# Mutating an antibody Fv against a DUF465 protein

The target was a DUF465 domain-containing protein from Desulfonatronovibrio, possibly a single domain of it. The site was helical, with hydrophobic side chains lying among charged ones. All structures and binding judgments here came from computation, not experiment.

Target: MTNLPTEESAPDEIELIKKKMEDFLNQKKECQKRVRKLMAAEDPSQGIFHNQEIFALQQDSLRLEVEAEFCRKKINRLSLGYES

Starting Fv: VH: QVQLVQSGAEVKKPGSSVKVSCKASGGSLSDFFISWVRQAPGQGLEWMGWILPDYGFTNYAQKFQGRVIITADESSNTAYMELNSLKSEDTAVYYCAKQRIWEDPVTFSIPLIGLDIWGQGTMVTVSS VL: DIVLTQTPLSLPVSLGDQASISCRSSQSLLDRNGNNLLHWYLQKPGQSPKLLIYKASNRASGVPDRFSGSGSGTDFTLKISRVEAEDLGVYFCSQTLEWFPQTFGAGTKLELK

The predicted pose of the binder on its target:
Amino acid sequence: MTNLPTEESAPDEIELIKKKMEDFLNQKKECQKRVRKLMAAEDPSQGIFHNQEIFALQQDSLRLEVEAEFCRKKINRLSLGYES
Amino acid sequence: QVQLVQSGAEVKKPGSSVKVSCKASGGSLSDFFISWVRQAPGQGLEWMGWILPDYGFTNYAQKFQGRVIITADESSNTAYMELNSLKSEDTAVYYCAKQRIWEDPVTFSIPLIGLDIWGQGTMVTVSS
Amino acid sequence: DIVLTQTPLSLPVSLGDQASISCRSSQSLLDRNGNNLLHWYLQKPGQSPKLLIYKASNRASGVPDRFSGSGSGTDFTLKISRVEAEDLGVYFCSQTLEWFPQTFGAGTKLELK
Repeated sequence: MTNLPTEESAPDEIELIKKKMEDFLNQKKECQKRVRKLMAAEDPSQGIFHNQEIFALQQDSLRLEVEAEFCRKKINRLSLGYES
Repeated sequence: QVQLVQSGAEVKKPGSSVKVSCKASGGSLSDFFISWVRQAPGQGLEWMGWILPDYGFTNYAQKFQGRVIITADESSNTAYMELNSLKSEDTAVYYCAKQRIWEDPVTFSIPLIGLDIWGQGTMVTVSS
Repeated sequence: DIVLTQTPLSLPVSLGDQASISCRSSQSLLDRNGNNLLHWYLQKPGQSPKLLIYKASNRASGVPDRFSGSGSGTDFTLKISRVEAEDLGVYFCSQTLEWFPQTFGAGTKLELK
């Protein structure tokens, strides 16, 4: 068997991107879970608010959703072989 | 090259609405984040909101929440910004602009890196 | 909202001078991957803004190398090594660490003495 260089496998690249996509989606879920915990922990009668942290997590959740979607599109392009 | 062409100037009365169009060429609108930025005469730049047409995601600056509606029509390759309940302080030039992103080849993150293509601006004057 | 403070608000120069404009952020603009999400625009009279510098120090396509950006975290600087007539106008810094709202500094007017 010769050790000639080959084009890197598209399945290997797709697998890497799938793992990144799943990581983005898991981080999004954790952001949403944390937002729910923070909202449940607010107590206006004691002046306890978490507005800034909730806002930052909601921004992160949106960003992570968009990042996962860009991964999905890239996977689709590579799977179909339409690099044009 | 992507280009953004906006609708013409408008004169409006207080309490009315305006809808400014932003037609994309040289690329599909659904591939871009489109932001809307305004500039009152002699003043700085103020981000109003954006849309990612492919997913219909919209977000607005809190100042405009409830008064601004940003939409896109893929069939006409055009984005729209509607501002309701106009006041004299809404007199400004309104720009649409394409959001530039950078796809990191290692992390696959997509940080936003500015607005790289701007429409020509639409003057909206609100007066009695 | 992230507040960006530009200084000076007006910068009178002679052609050929070096110019330096500061932008200070109310919070760090480093993202979790080490990107400084601070950008610079030039708006010439009667024109739309044009992106000059992105991610603190990267020149946009077609921007001459006399423009340079530096800084990290909360303090950023735009320098013009030799001002030319085409460089006159209002310079804005902007941040995209927060996706909504994206915010701008108040602007620095670069004008002839």

The Fv covered target Phe55 through Lys73, including Leu62, Val66 and Phe70, and reached Ile17, Lys20 and Phe24. Numbering is sequential along each chain. Antibody residues are marked heavy or light, and each mutant was compared with the template, the best design so far.

## Heavy Phe108Asp

Heavy Phe108, in CDR-H3, lay against target Ile17, Lys20 and Phe24. With aspartate there, the Fv was predicted to bind worse. The carboxylate formed a salt bridge with Lys20, but contact with Ile17 and Phe24 disappeared. The ion pair probably could not repay the lost hydrophobic packing.

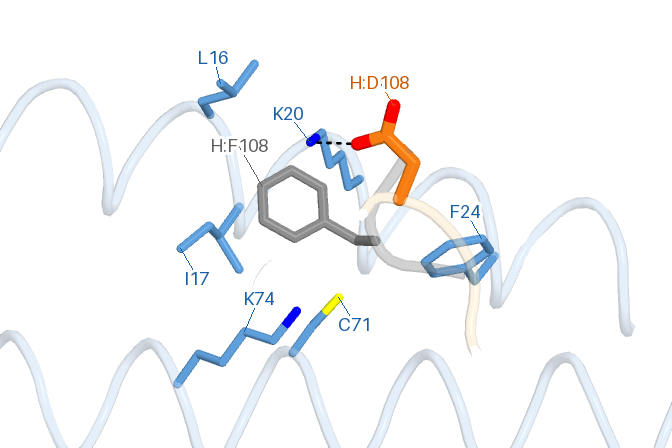
Heavy Phe108Asp near target Ile17, Lys20 and Phe24, with the old side chain gray, the new one orange and target residues blue. Here and below, any dashes link polar atoms that lie close in one sampled model; the text follows the consensus of the predictions, so the two can differ.

## Heavy Phe33Tyr/Asn59Ile and light Trp99Glu/Phe100Thr

Heavy Phe33 touched target Val66, and heavy Asn59 grazed Leu62. In CDR-L3, light Trp99 and Phe100 together covered target Phe55, Leu62, Arg63 and Val66 and made backbone hydrogen bonds with Gln59. Replacing all four was predicted to be severely damaging. No reliable binding geometry emerged. Removing both light-chain rings may have stripped too much nonpolar surface, but no mutation could be singled out.

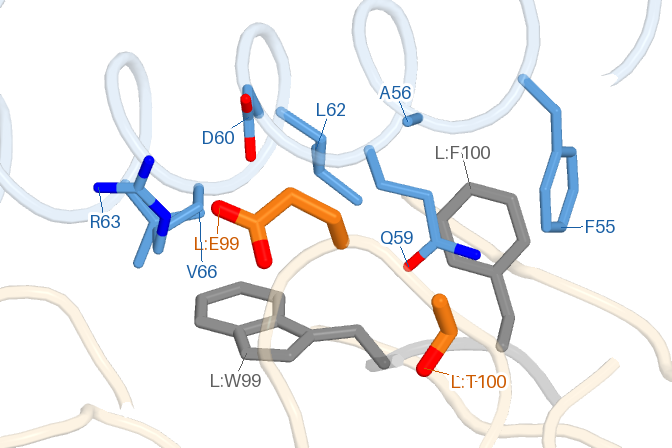
Light Trp99Glu/Phe100Thr, overlaid on the template's pose, near target Phe55, Gln59, Leu62 and Val66.

## Light Arg32Gln

Light Arg32, in CDR-L1, formed a salt bridge with target Glu67 but sat near the positive Arg63. Glutamine was predicted to be tolerated, with little net change. It only brushed Arg63. Removing the charge eliminated both an attraction and a repulsion, which may have roughly cancelled.

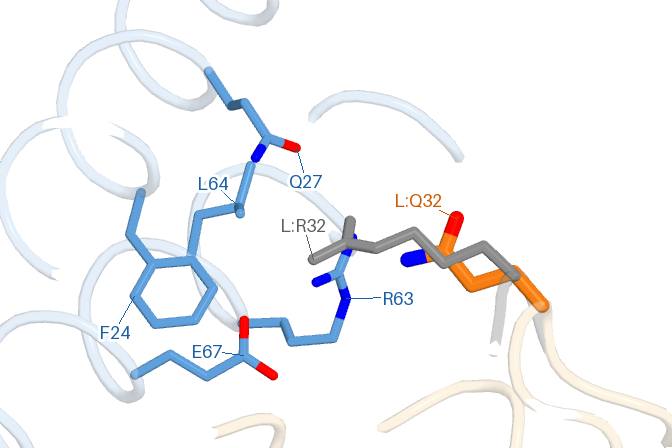
Light Arg32Gln beside target Arg63 and Glu67.

## Heavy Ile101Thr/Glu103Tyr/Ser109Thr and light Arg32Tyr

Heavy Ile101 rested on target Phe70, which heavy Glu103 just reached. Heavy Ser109 skimmed target Phe24 and Glu67, and light Arg32 paired with Glu67. This mutant was far less likely to bind, by the model, and could not be placed with confidence. A smaller, more polar residue at heavy 101 might have covered Phe70 poorly, although the other mutations could equally have contributed.

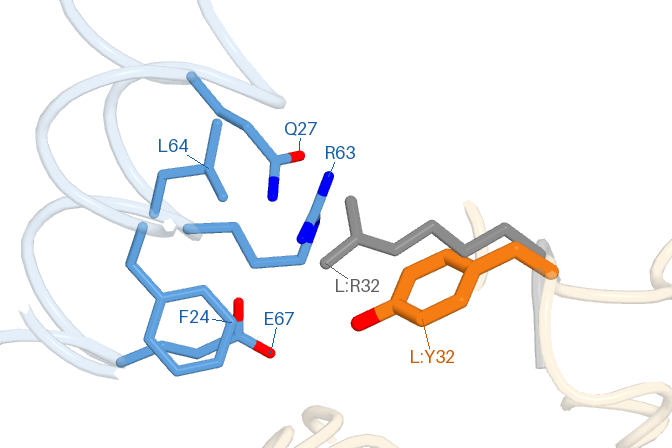
Light Arg32Tyr, overlaid on the template's pose, near target Arg63 and Glu67.

## Heavy Phe108Tyr

This mutation added a hydroxyl to the heavy-chain ring lying against target Ile17, Lys20 and Phe24. The calculation neither favored nor disfavored it. Tyrosine kept the same partners, suggesting that a polar tip was acceptable while the nonpolar body remained. Phenylalanine stayed in the template.

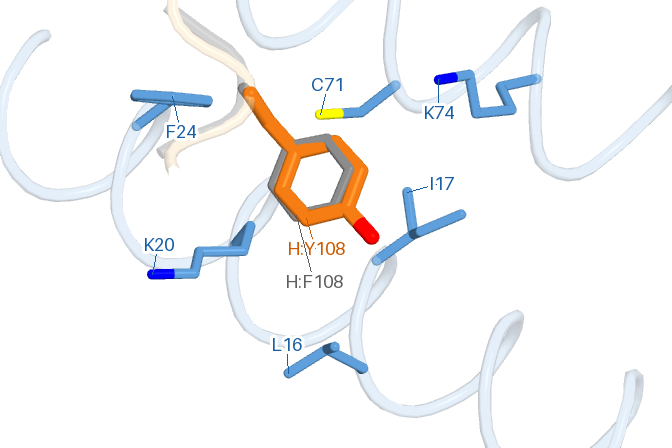
Heavy Phe108Tyr against target Ile17, Lys20 and Phe24.

## Heavy Glu103Trp

Heavy Glu103 made only glancing contact with target Phe70. With tryptophan in its place, the Fv was predicted to bind about as well as before. The indole spread over target Phe70, Cys71 and Lys74, so added contact did not guarantee a gain. The mutation was not retained.

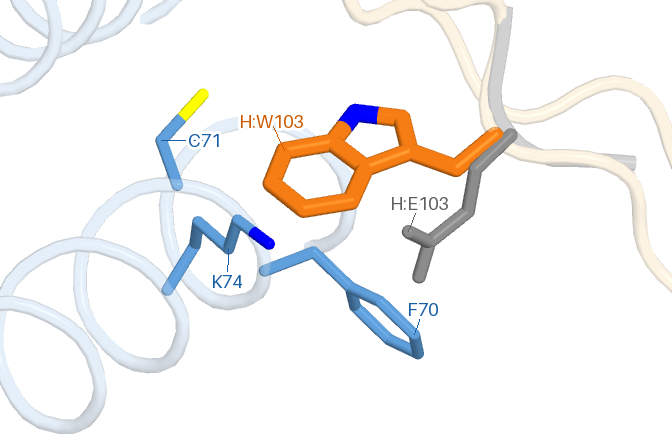
Heavy Glu103Trp beside target Phe70, Cys71 and Lys74.

## Heavy Phe57Ile and light Arg32Ser/Glu98Gln

Heavy Phe57, in CDR-H2, leaned on target Glu65 and Val66. Light Arg32 paired with target Glu67, and light Glu98 grazed Phe55 and Gln59. The combination was predicted to be tolerated, without improving on the template. Heavy Ile57 touched the helix only lightly and light Ser32 made no lasting contact, while light Gln98 settled against target Gln59. Losses and gains may have balanced.

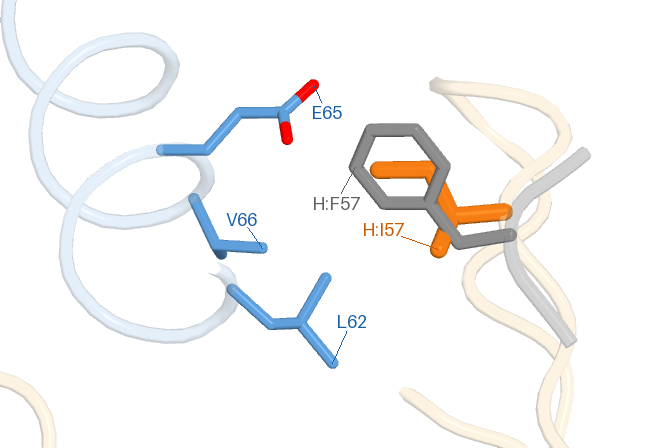
Heavy Phe57Ile near target Leu62, Glu65 and Val66.

## Heavy Asp54Glu/Tyr55Phe and light Phe100Ser

Heavy Asp54 formed a salt bridge with target Lys73, and heavy Tyr55 lay against Glu69. Light Phe100 contacted target Phe55, Gln59 and Leu62. These mutations were predicted to stabilize the complex, and the mutant became the template.

Heavy Glu54 kept the salt bridge and also packed against Lys73, while heavy Phe55 added target Phe70. Light Ser100 retained only Gln59, and the light-chain backbone hydrogen bonds to it were lost. However, heavy Asn59 now hydrogen-bonded to target Gln59 and touched Leu62, and heavy Gln62, in the framework, met target Phe55. The heavy chain apparently took over surface vacated by the light chain, though the mutations' separate shares were unknown.

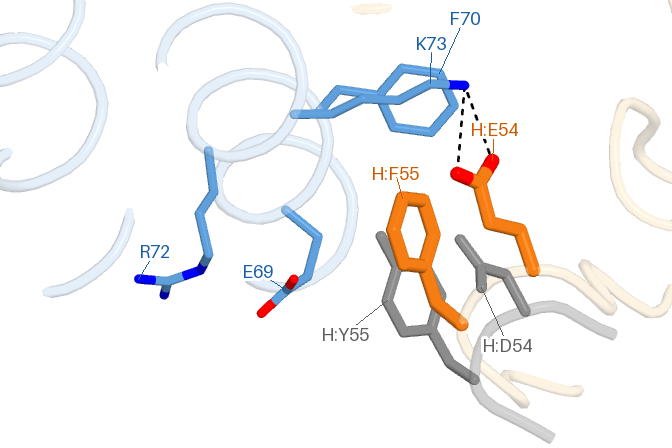
Heavy Asp54Glu/Tyr55Phe near target Glu69, Phe70 and Lys73.

## Heavy Phe33Ile/Trp50Arg/Phe108Leu/Ile110Tyr

In this template, heavy Phe33 touched target Phe70, heavy Trp50 covered Leu62, and heavy Phe108 had extended its contacts to Cys71. Heavy Ile110 lay against target Glu67 and Phe70, with a backbone hydrogen bond to Glu67. The calculation strongly disfavored the mutant and gave no dependable complex. A charge beside Leu62 or crowding at heavy 110 were plausible causes, but neither was isolated.

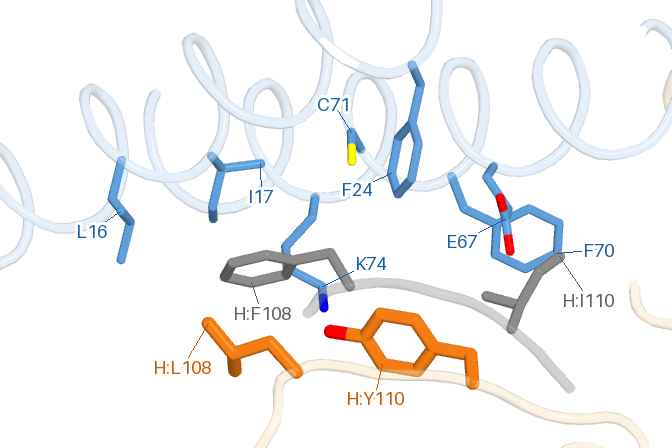
Heavy Phe108Leu/Ile110Tyr, overlaid on the template's pose, near target Phe24, Glu67 and Phe70.

## Heavy Phe57Leu/Ile110Gln and light Arg32Lys

Heavy Phe57 spanned target Leu62, Glu65, Val66 and Glu69, while heavy Ile110 and light Arg32 both engaged Glu67. The mutant was predicted to bind much worse. The Fv shifted: heavy Leu57 lost Val66 and Glu69, heavy Gln110 kept only Phe70, and light Lys32 made no salt bridge. Heavy Phe108 also left target Lys20 and Phe24. Loosening the central contacts probably unsettled the neighboring ones.

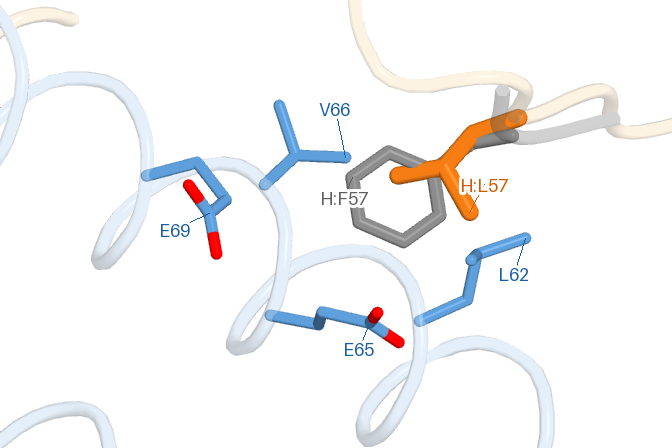
Heavy Phe57Leu near target Leu62, Glu65, Val66 and Glu69.

## Heavy Glu54Gly/Phe57Trp/Thr58Ser/Asn59Ser

Along CDR-H2, heavy Glu54 paired with target Lys73, heavy Phe57 lay across the helix, heavy Thr58 grazed Leu62, and heavy Asn59 hydrogen-bonded to Gln59. Changing them together was predicted to destabilize the complex greatly. The glycine and both serines made no persistent target contact, and heavy Trp57 reached only Glu65 and Val66. The shortened side chains probably gave up polar anchors that a larger ring could not replace.

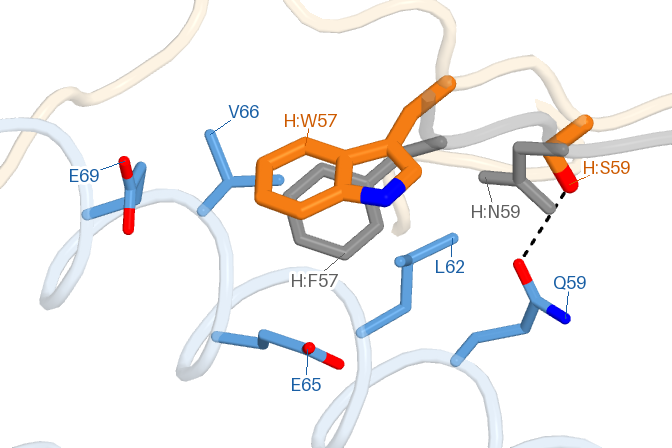
Heavy Phe57Trp/Asn59Ser near target Gln59, Leu62, Glu65 and Val66.

## Heavy Phe57Ile/Thr58Ile/Phe108Leu/Ser109Thr

Heavy Phe57 and Thr58 faced the region around target Leu62. Heavy Phe108 covered target Ile17, Lys20, Phe24 and Cys71, while heavy Ser109 skimmed Phe24 and Glu67. This set was predicted to be advantageous and became the template.

Heavy Ile57 held Leu62, Glu65 and Val66, and heavy Ile58 remained peripheral. Heavy Leu108 kept all of the ring's partners, so aromaticity seemed unnecessary there. Heavy Thr109 packed more closely against Phe24 and Glu67, perhaps through its extra methyl. Leu108 and Thr109 had each appeared in a strongly disfavored mutant, illustrating how poorly a group's outcome judges its members.

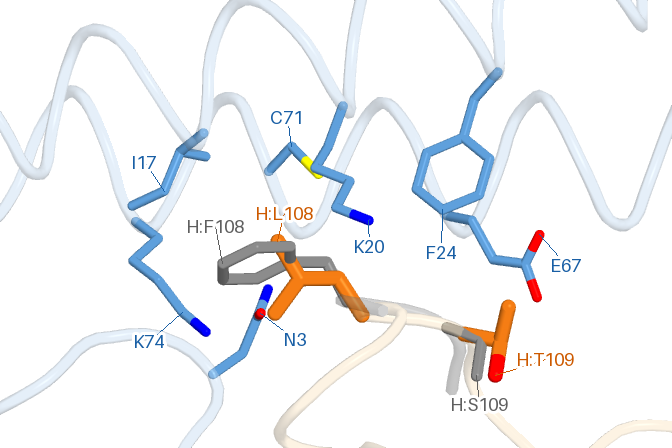
Heavy Phe108Leu/Ser109Thr near target Ile17, Phe24, Glu67 and Cys71.

## Heavy Pro111Thr

Heavy Pro111, in CDR-H3, had no sustained contact with the target. The threonine mutant was more likely to bind, by the model, and was carried forward. Thr111 also stayed off the target, although heavy Phe55 gained contact with Lys73. Releasing proline's backbone constraint may have let the loops settle differently, but the contacts did not establish a cause.

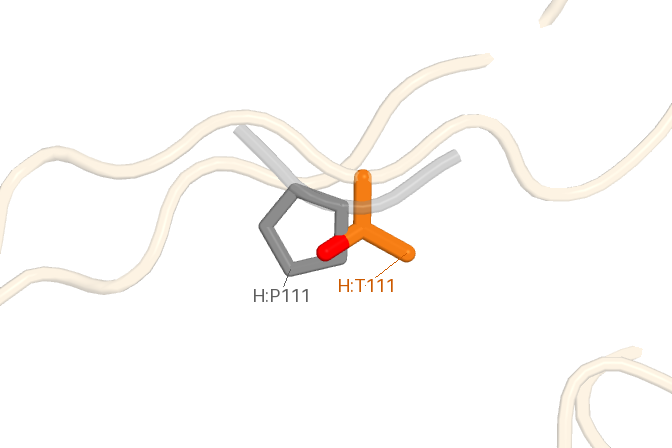
Heavy Pro111Thr, with no target residue close enough to be drawn.

## Heavy Phe33Tyr and light Trp99Ile/Ser100Val

Heavy Phe33 rested on target Phe70, light Trp99 on Arg63 and Val66, and light Ser100 on Gln59. The calculation disfavored this mutant. Both new light-chain residues made backbone hydrogen bonds with Gln59, but light Ile99 traded Val66 for Leu62 and heavy Asn59 lost its hydrogen bond. Heavy Tyr33 moved to Val66, and heavy Leu52 also left Phe70. Poorer coverage of Phe70 may have outweighed the gains.

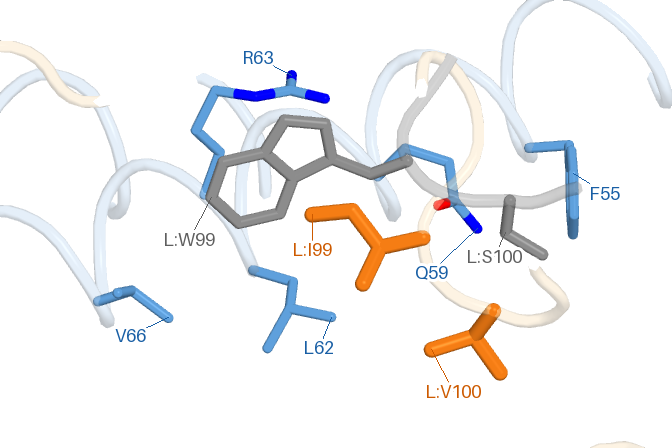
Light Trp99Ile/Ser100Val near target Gln59, Leu62, Arg63 and Val66.

## Heavy Leu29Ile/Ile34Val/Trp102Glu

Heavy Leu29 and Ile34, in CDR-H1, and heavy Trp102, in CDR-H3, all lacked regular target contact. Their replacement was predicted to be tolerated, with binding essentially unchanged. The new residues likewise stayed clear of the target, which probably explained the indifference. The template was kept.

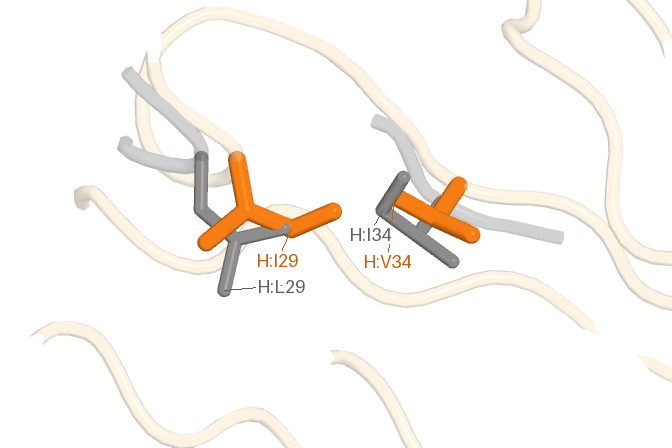
Heavy Leu29Ile/Ile34Val, with no target residue close enough to be drawn.

## What the predictions favored

The best design carried heavy Asp54Glu/Tyr55Phe/Phe57Ile/Thr58Ile/Phe108Leu/Ser109Thr/Pro111Thr and light Phe100Ser. It was predicted to bind far better than the starting Fv, through a confidently modelled interface.

Final Fv: VH: QVQLVQSGAEVKKPGSSVKVSCKASGGSLSDFFISWVRQAPGQGLEWMGWILPEFGIINYAQKFQGRVIITADESSNTAYMELNSLKSEDTAVYYCAKQRIWEDPVTLTITLIGLDIWGQGTMVTVSS VL: DIVLTQTPLSLPVSLGDQASISCRSSQSLLDRNGNNLLHWYLQKPGQSPKLLIYKASNRASGVPDRFSGSGSGTDFTLKISRVEAEDLGVYFCSQTLEWSPQTFGAGTKLELK

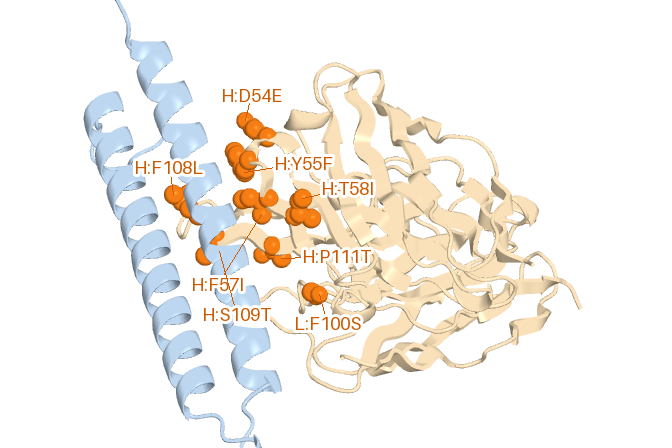
The final complex, with the target pale blue, the Fv pale orange and side chains that differ from the start as orange spheres.

The predictions favored nonpolar coverage of target Leu62, Val66 and Phe70, supplied by heavy Phe33, Trp50, Leu52, Phe55, Ile57, Ile101 and Ile110 and light Trp99. The patch around target Ile17 and Phe24 suited a bulky, largely nonpolar residue at heavy 108, aromatic or aliphatic, with threonine beside it.

Polar partners bordered this core: heavy Glu54 for target Lys73, heavy Glu103 for Lys74, heavy Asn59 for Gln59, and the heavy Ile110 backbone for Glu67. The charges at heavy 103 and light 32 appeared dispensable. Serine sufficed at light 100 in the favored combination, and threonine was preferred to proline at heavy 111.

The clearest thing to avoid was trading hydrophobic packing at heavy 108 for a salt bridge. Mutants that replaced heavy Phe33, Trp50, Ile101 or Ile110 or light Trp99, or that removed the polar anchors of CDR-H2, were also disfavored, although always alongside other mutations.